Researcher: The target is the VapC9 PIN-like domain-containing protein from Archaea: METNWTWNNPVIVMQRVIVDACGWVAVIEAGINIDKALMETFGSKNLALVPKVLEELESLNDKKLMIPMLVSKSESFIPSNVDSKHTDDLLFALSIEKGWPVLTVDTQLKRRLSQANQPWIEVIGNSHLRFVD

The starting nanobody, numbered sequentially like the target, is: QVQLVESGGGLVQAGGSLRLSCAASGFTLSNRTVGWYRQAPGKQRELVAAIMPYGLPVYADFVKGRFTISRGNAKNTVYLQMNSLSVEDTAVYYCATQSGFGLTYGAFDYWGQGTQVTVSS

Backbone model:
């Protein structure tokens, strides 16, 4: 039930995890229960999905990726102040705009996030998530 | 004969609601992105909302929670529920579709004829 705050809800920012295609693939391949793992490592299981990432995941044509499940757990976001169609630029821009970590194992994106003091979540040991700040 | 047909446009007072429909004939909308675009006089056509395969909705920033896109149970119709309308929403609204998960304007291969929405103060 919505409260009277919806018009000026500046304090309650719903924390989300921005999904990179490679991060999702790593989660699925590791057999990780994403909801449980995110609650344990980050404290929020809410996902943010940039439409370009969904496009990339579908292009892999792999039903094992459970894309309908990813969609059911996500809300869509398009970053505001970016004039690029490259996926890493969109993910980075959304991370900066919202302050949300990116679920990724992409070394270049991680370096970029690190240089901007932005966090990420990664799969380690083919079995666990790690929050990196 | 392949066709997208919009309906539900019209004149409405500010603060009011309209529900636009987009029905496909001659092909199915399953596994396609269906988008609503609008064009006001003197302006470029702009994305309002889209629904991608698996039901992922996408909204332009100016929608701000006022509109909802959905697929119908028959799966060959897409709806745009528009609430809290203002005069800035006055435009011709077009339904368009493209194969797969794209949102690239130039990749939309089927377009409807458009339906006028006019919001009066």
């Amino acid at each position: 039930m919505e409260t009277n705050w919806t018009w000026n809800n500046p304090v309650i920012v719903m924390q989300r995890v921005i999904v990179d295609a490679c991060g999702w693939v790593a989660v699925i391949e590791a057999g990780i229960n994403i909801d449980k793992a995110l609650m344990e490592t980050f404290g929020s299981k809410n996902l943010a999905l940039v439409p370009k990432v969904l496009e990339e995941l579908e292009s892999l044509n792999d039903k094992k990726l459970m894309i309908p499940m990813l969609v059911s757990k996500s809300e869509s976001f398009i970053p505001s102040n970016v004039d690029s169609k490259h996926t890493d630029d969109l993910l980075f821009a959304l991370s900066i705009e919202k302050g949300w970590p990116v679920l990724t194992v992409d070394t270049q994106l991680k370096r970029r996030l690190s240089q901007a003091n932005q966090p990420w979540i990664e799969v380690i040991g083919n079995s666990h998530l790690r929050f990196v700040d | 004969q392949v066709q997208l047909v919009e309906s539900g446009g019209g004149l409405v007072q500010a603060g009011g609601s309209l529900r636009l429909s987009c029905a496909a004939s001659g092909f199915t909308l399953s596994n396609r992105t269906v988008g609503w675009y609008r064009q006001a006089p003197g302006k470029q056509r702009e994305l309002v909302a889209a629904i991608m395969p698996y039901g992922l909705p996408v909204y332009a920033d100016f929608v701000k929670g006022r509109f909802t896109i959905s697929r119908g149970n028959a799966k060959n119709t897409v709806y745009l529920q528009m609430n809290s309308l203002s005069v800035e929403d006055t435009a011709v609204y077009y339904c368009a579709t493209q194969s797969g998960f794209g949102l690239t304007y130039g990749a939309f291969d089927y377009w409807g004829q458009g339906t006028q929405v006019t919001v009066s103060s």

Modeller: However believable they seem, the structures and binding effects here are computed, not measured.

Researcher: How does the first candidate, Y54F in the binder's CDR2, fare?

Modeller: It ranks far lower than the start. Binder Y54 hydrogen-bonds to target E58 and lies against target E58, I67, P68 and V71. Phenylalanine keeps the ring but lacks the hydroxyl, and no reliable complex is predicted, which suggests that the hydrogen bond matters.

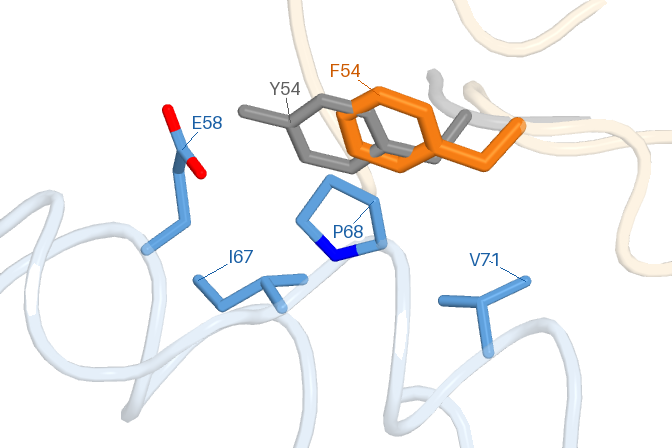
Y54F is shown with target E58, I67, P68 and V71, with the old side chain gray, the new one orange and target residues blue. The close-ups each come from a single predicted structure, whose polar contacts are dashed; the discussion ignores those that don't recur across predictions.

Researcher: What about Y54V+L103Y?

Modeller: That pair is expected to hurt badly. Valine has neither the reach nor the hydroxyl of Y54, while in CDR3 a larger, more polar ring replaces the leucine resting on target P51. The binder's placement becomes uncertain, and the two effects cannot be separated.

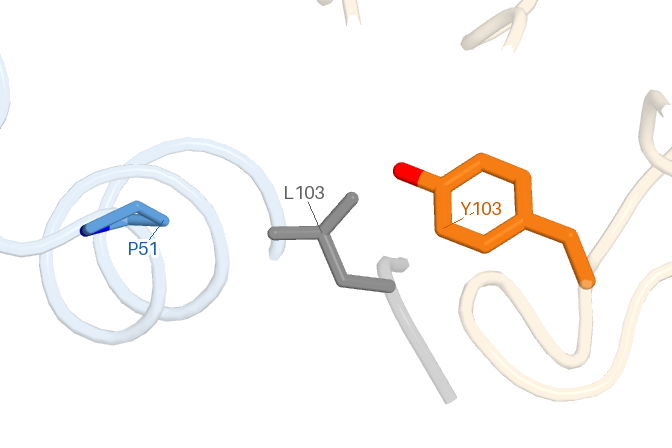
L103Y appears beside target P51, with the variant laid onto the earlier design's pose.

Researcher: And F101W, in CDR3?

Modeller: It ranks far below the start. Binder F101 sits against target L54, E55 and E58 on a helix. Tryptophan is also aromatic, yet yields no dependable pose, so its larger ring may not fit that surface.

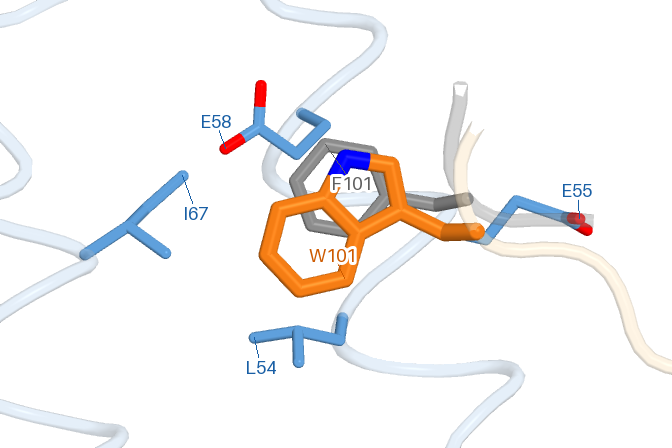
F101W is shown with target L54, E55, E58 and I67.

Researcher: What does L103H do?

Modeller: It should hurt a great deal. Binder L103 offers a nonpolar surface to the ring of target P51. Histidine is flatter and more polar, plausibly a poor match, though there is no trustworthy complex to inspect.

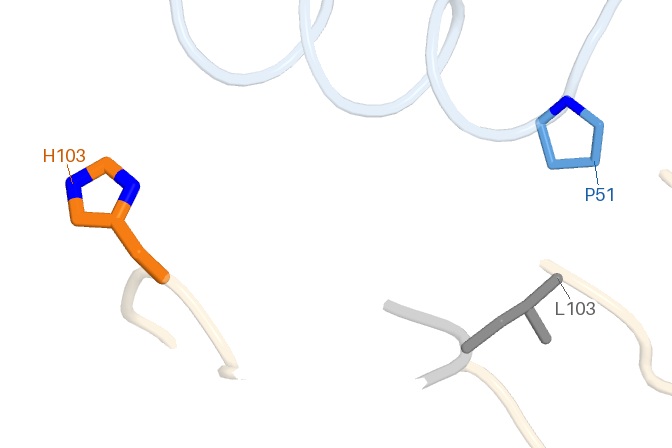
L103H is drawn near target P51, with the variant overlaid on the earlier pose.

Researcher: How does M52Y+V58N compare?

Modeller: Far lower, with no settled placement. Both CDR2 residues meet target P51 in the start, with binder M52 also touching target L54 and binder V58 touching target I78. Tyrosine could crowd this nonpolar patch, and asparagine could bury an amide without a partner. Either might be responsible.

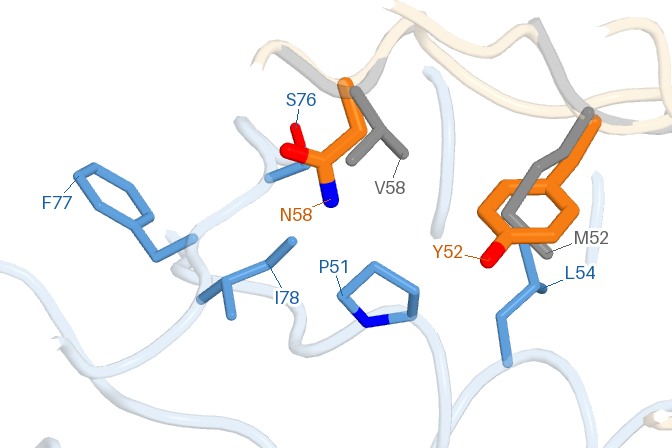
M52Y+V58N is overlaid on the earlier pose, with target P51, L54, S76, F77 and I78.

Researcher: Where does Y54Q+V58H land?

Modeller: Much lower than the start. Glutamine can donate a hydrogen bond but has no ring to lay against target I67, P68 and V71. Histidine brings bulk and polarity where binder V58 meets target P51 and I78. Without a credible pose, these remain possible causes.

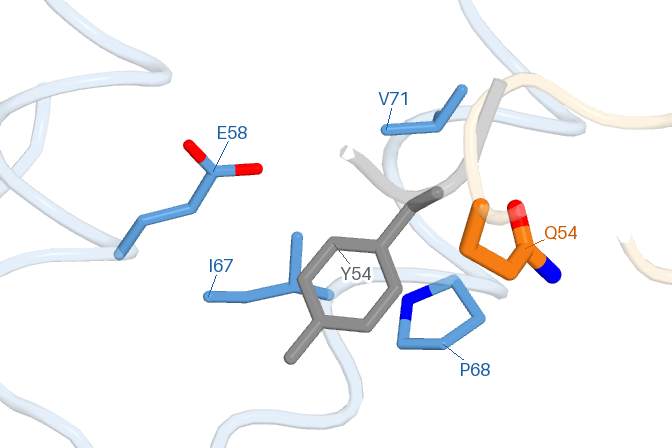
Y54Q is shown among target E58, I67, P68 and V71.

Researcher: What happens with Y54N+G102H?

Modeller: The ranking drops steeply, and the docking is unresolved. Asparagine is probably too short to reach target E58 as tyrosine does. Binder G102 in CDR3 only grazes target E55, and histidine's own effect there is unknown.

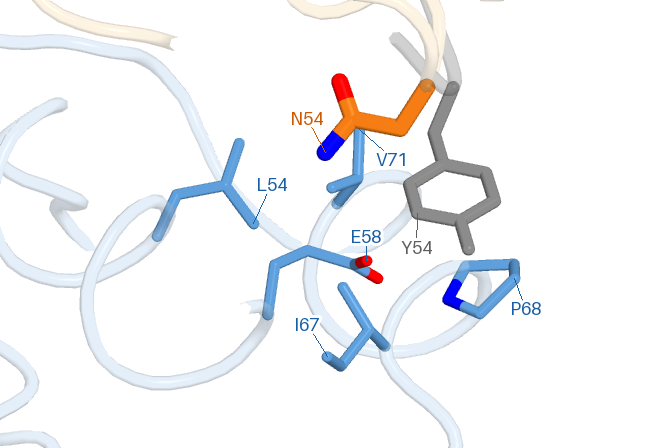
Y54N is superimposed on the earlier pose, with target L54, E58, I67, P68 and V71.

Researcher: And Y54L+F101R?

Modeller: Together they are expected to hurt severely. Leucine stays hydrophobic but cannot hydrogen-bond to target E58. Arginine might seem suited to the acidic target E55 and E58, but it replaces a ring that also covers target L54. No convincing complex emerges, and the start remains the running best.

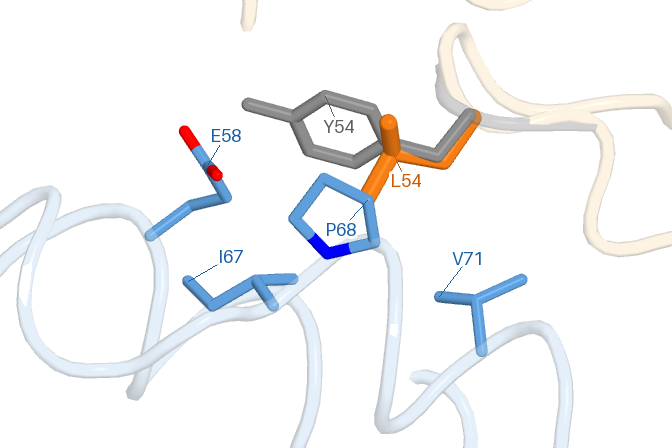
Y54L is placed on the earlier pose, beside target E58, I67, P68 and V71.

Researcher: How about T104D+G106S?

Modeller: This candidate ranks higher and becomes the running best. Neither original CDR3 residue holds a steady contact with the target. The new D104 brushes K85 in a target loop, while S106 still has no consistent partner. Attraction between opposite charges may contribute, as may serine restraining the binder's loop, but neither change is tested alone.

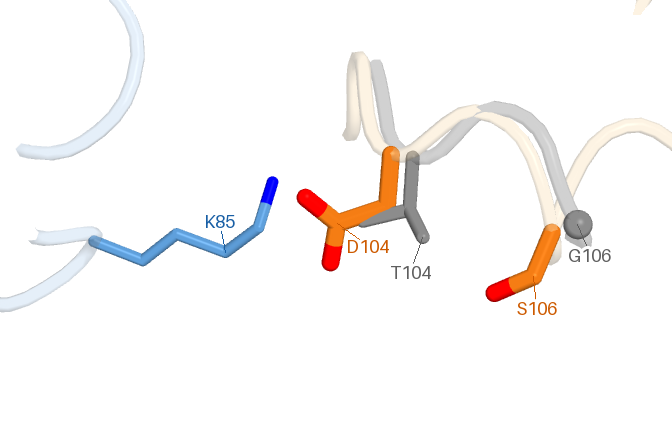
T104D+G106S is shown with target K85.

Researcher: On that background, what does G102K do?

Modeller: It is expected to help, and it carries forward. Where glycine only skims target E55, lysine forms a salt bridge with it. The lysine also comes close to the positive target K52, so the gain presumably outweighs some repulsion.

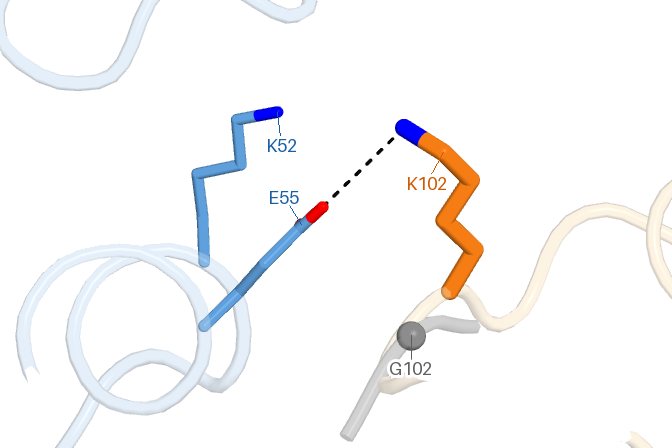
G102K is drawn with target K52 and E55.

Researcher: What about Q98N+K102S?

Modeller: It ranks higher and takes over as the running best. Binder S102 only lightly touches target E55, giving up the salt bridge but also the like-charge encounter with target K52. A salt bridge between binder D104 and target K85, present in the preceding design, goes too. Binder position 98 in CDR3 has no steady target contact before or after. Relief of repulsion or a change in loop shape could contribute, but the contacts do not fully explain the gain.

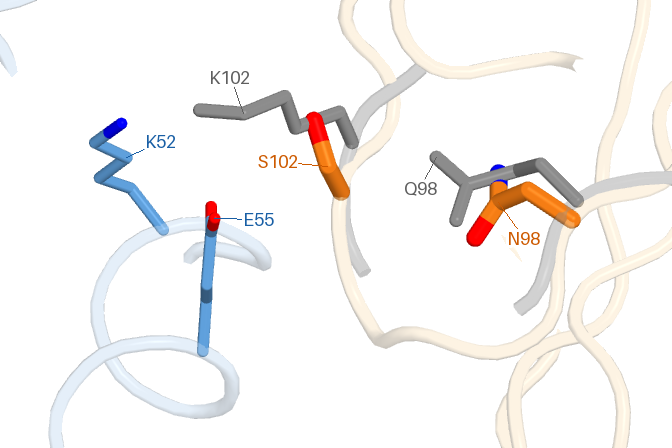
Q98N+K102S is shown with target K52 and E55.

Researcher: How does P57G+D104N fare from there?

Modeller: It ranks far lower. Binder P57 in CDR2 makes a backbone hydrogen bond to S76 on a target strand. Glycine could make the same bond, but its flexibility may loosen the geometry that proline holds. Asparagine also removes the negative charge near target K85. The complex is too uncertain to tell which matters.

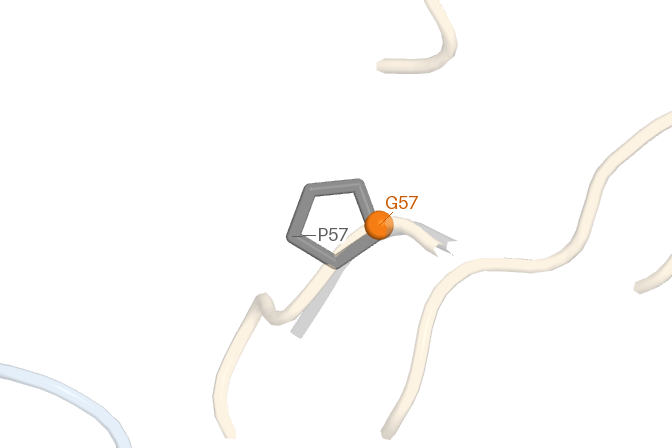
P57G is overlaid on the earlier pose, with no target residue near enough to draw.

Researcher: And L56M+F101N?

Modeller: These are expected to hurt greatly. Binder L56 in CDR2 nestles among target L49, L54, V71 and S76, where an unbranched, flexible methionine may fit less snugly. Asparagine takes away the F101 ring that lies along the target helix. The binder cannot be placed reliably, and either change could account for that.

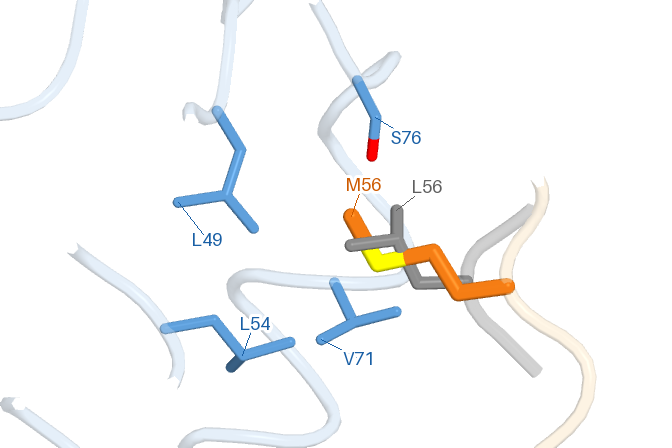
L56M appears among target L49, L54, V71 and S76.

Researcher: What comes of M52G+Y59R?

Modeller: A much lower rank, with no well-defined pose. Glycine removes the side chain covering target P51 and L54, probably leaving a gap. Binder Y59 in CDR2 has only a glancing contact with target I78, but arginine would bring a charge toward that nonpolar residue and may share the blame.

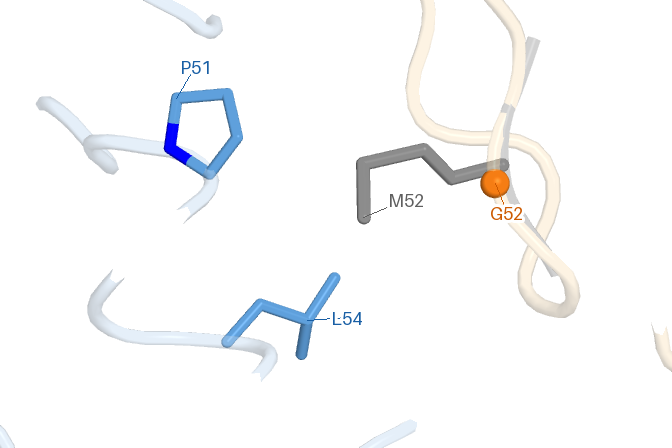
M52G is shown with target P51 and L54.

Researcher: Where does M52L+P57I rank?

Modeller: Far below the running best. Binder L52 keeps contact with target P51 but loses target L54, and binder I57 merely grazes target S76, without the backbone hydrogen bond. Binder V58 and L103 both lose their packing against target P51. Binder L56 gains that contact and D104 forms a salt bridge with target K85, apparently too little to compensate.

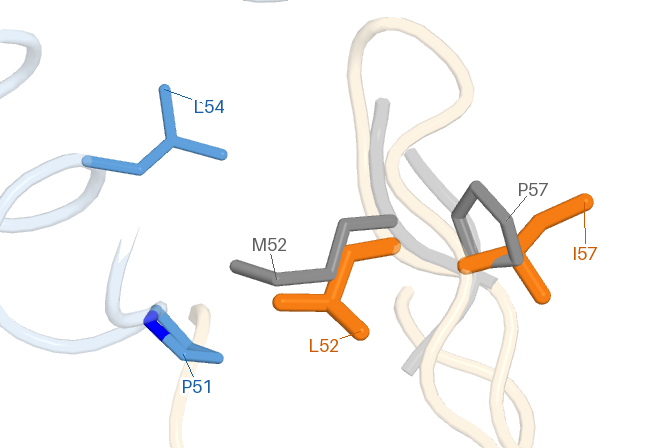
M52L+P57I is drawn with target P51 and L54.

Researcher: And M52L by itself?

Modeller: It too ranks far lower, so a large drop does not require P57I. Leucine still meets target P51 and L54, and binder D104 gains the salt bridge with target K85, but binder L103 again loses its packing on target P51. The branched leucine may disturb the fit around that proline, where slender methionine lets its neighbours settle.

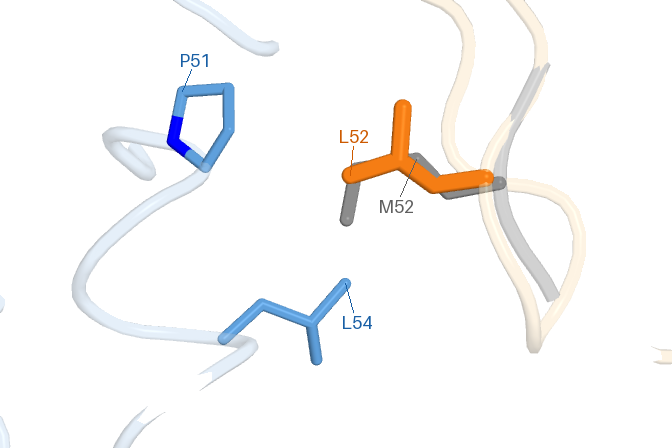
M52L is shown beside target P51 and L54.

Researcher: Which design ranks highest overall?

Modeller: The one carrying Q98N+G102S+T104D+G106S relative to the start, all in CDR3. It ranks far higher than the start, and its predicted interface is confident and retains the original core contacts. Its sequence is: QVQLVESGGGLVQAGGSLRLSCAASGFTLSNRTVGWYRQAPGKQRELVAAIMPYGLPVYADFVKGRFTISRGNAKNTVYLQMNSLSVEDTAVYYCATNSGFSLDYSAFDYWGQGTQVTVSS

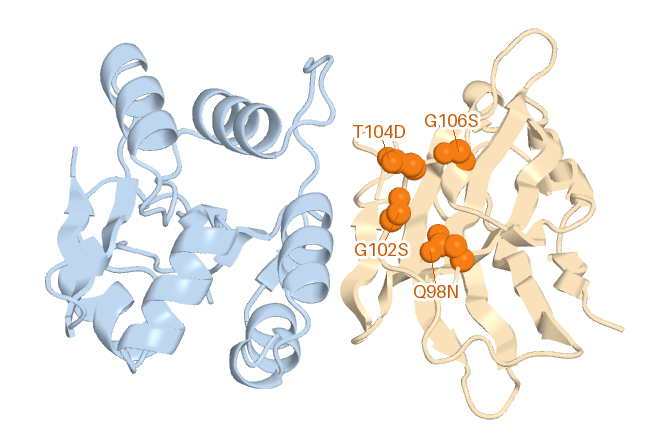
The whole final complex is shown with the target pale blue, the binder pale orange and side chains that differ from the start as orange spheres.

Researcher: What does this target want from a binder?

Modeller: The predictions favor a closely fitted, largely nonpolar interface built on CDR2. Binder position 54 calls for tyrosine, with a ring for target I67, P68 and V71 and a hydroxyl for target E58. Binder L56 supplies a branched hydrophobic side chain for target L49, L54 and V71, and binder P57 presents its backbone to target S76. Flexible M52 and aliphatic V58 and L103 on the binder gather around target P51, while binder F101 lays a modest aromatic ring along the target helix.

Every candidate that alters this core ranks far lower, although the evidence for binder positions 56, 57 and 58 comes only from paired changes. Even the conservative Y54F, F101W and M52L are best avoided, as is histidine at 103.

The room for predicted improvement lies in peripheral CDR3 positions, where the favored combination is small and polar: N98, S102, D104 and S106. An added salt bridge is no guarantee of a higher rank, and the predictions favor keeping the core packing intact over gaining one.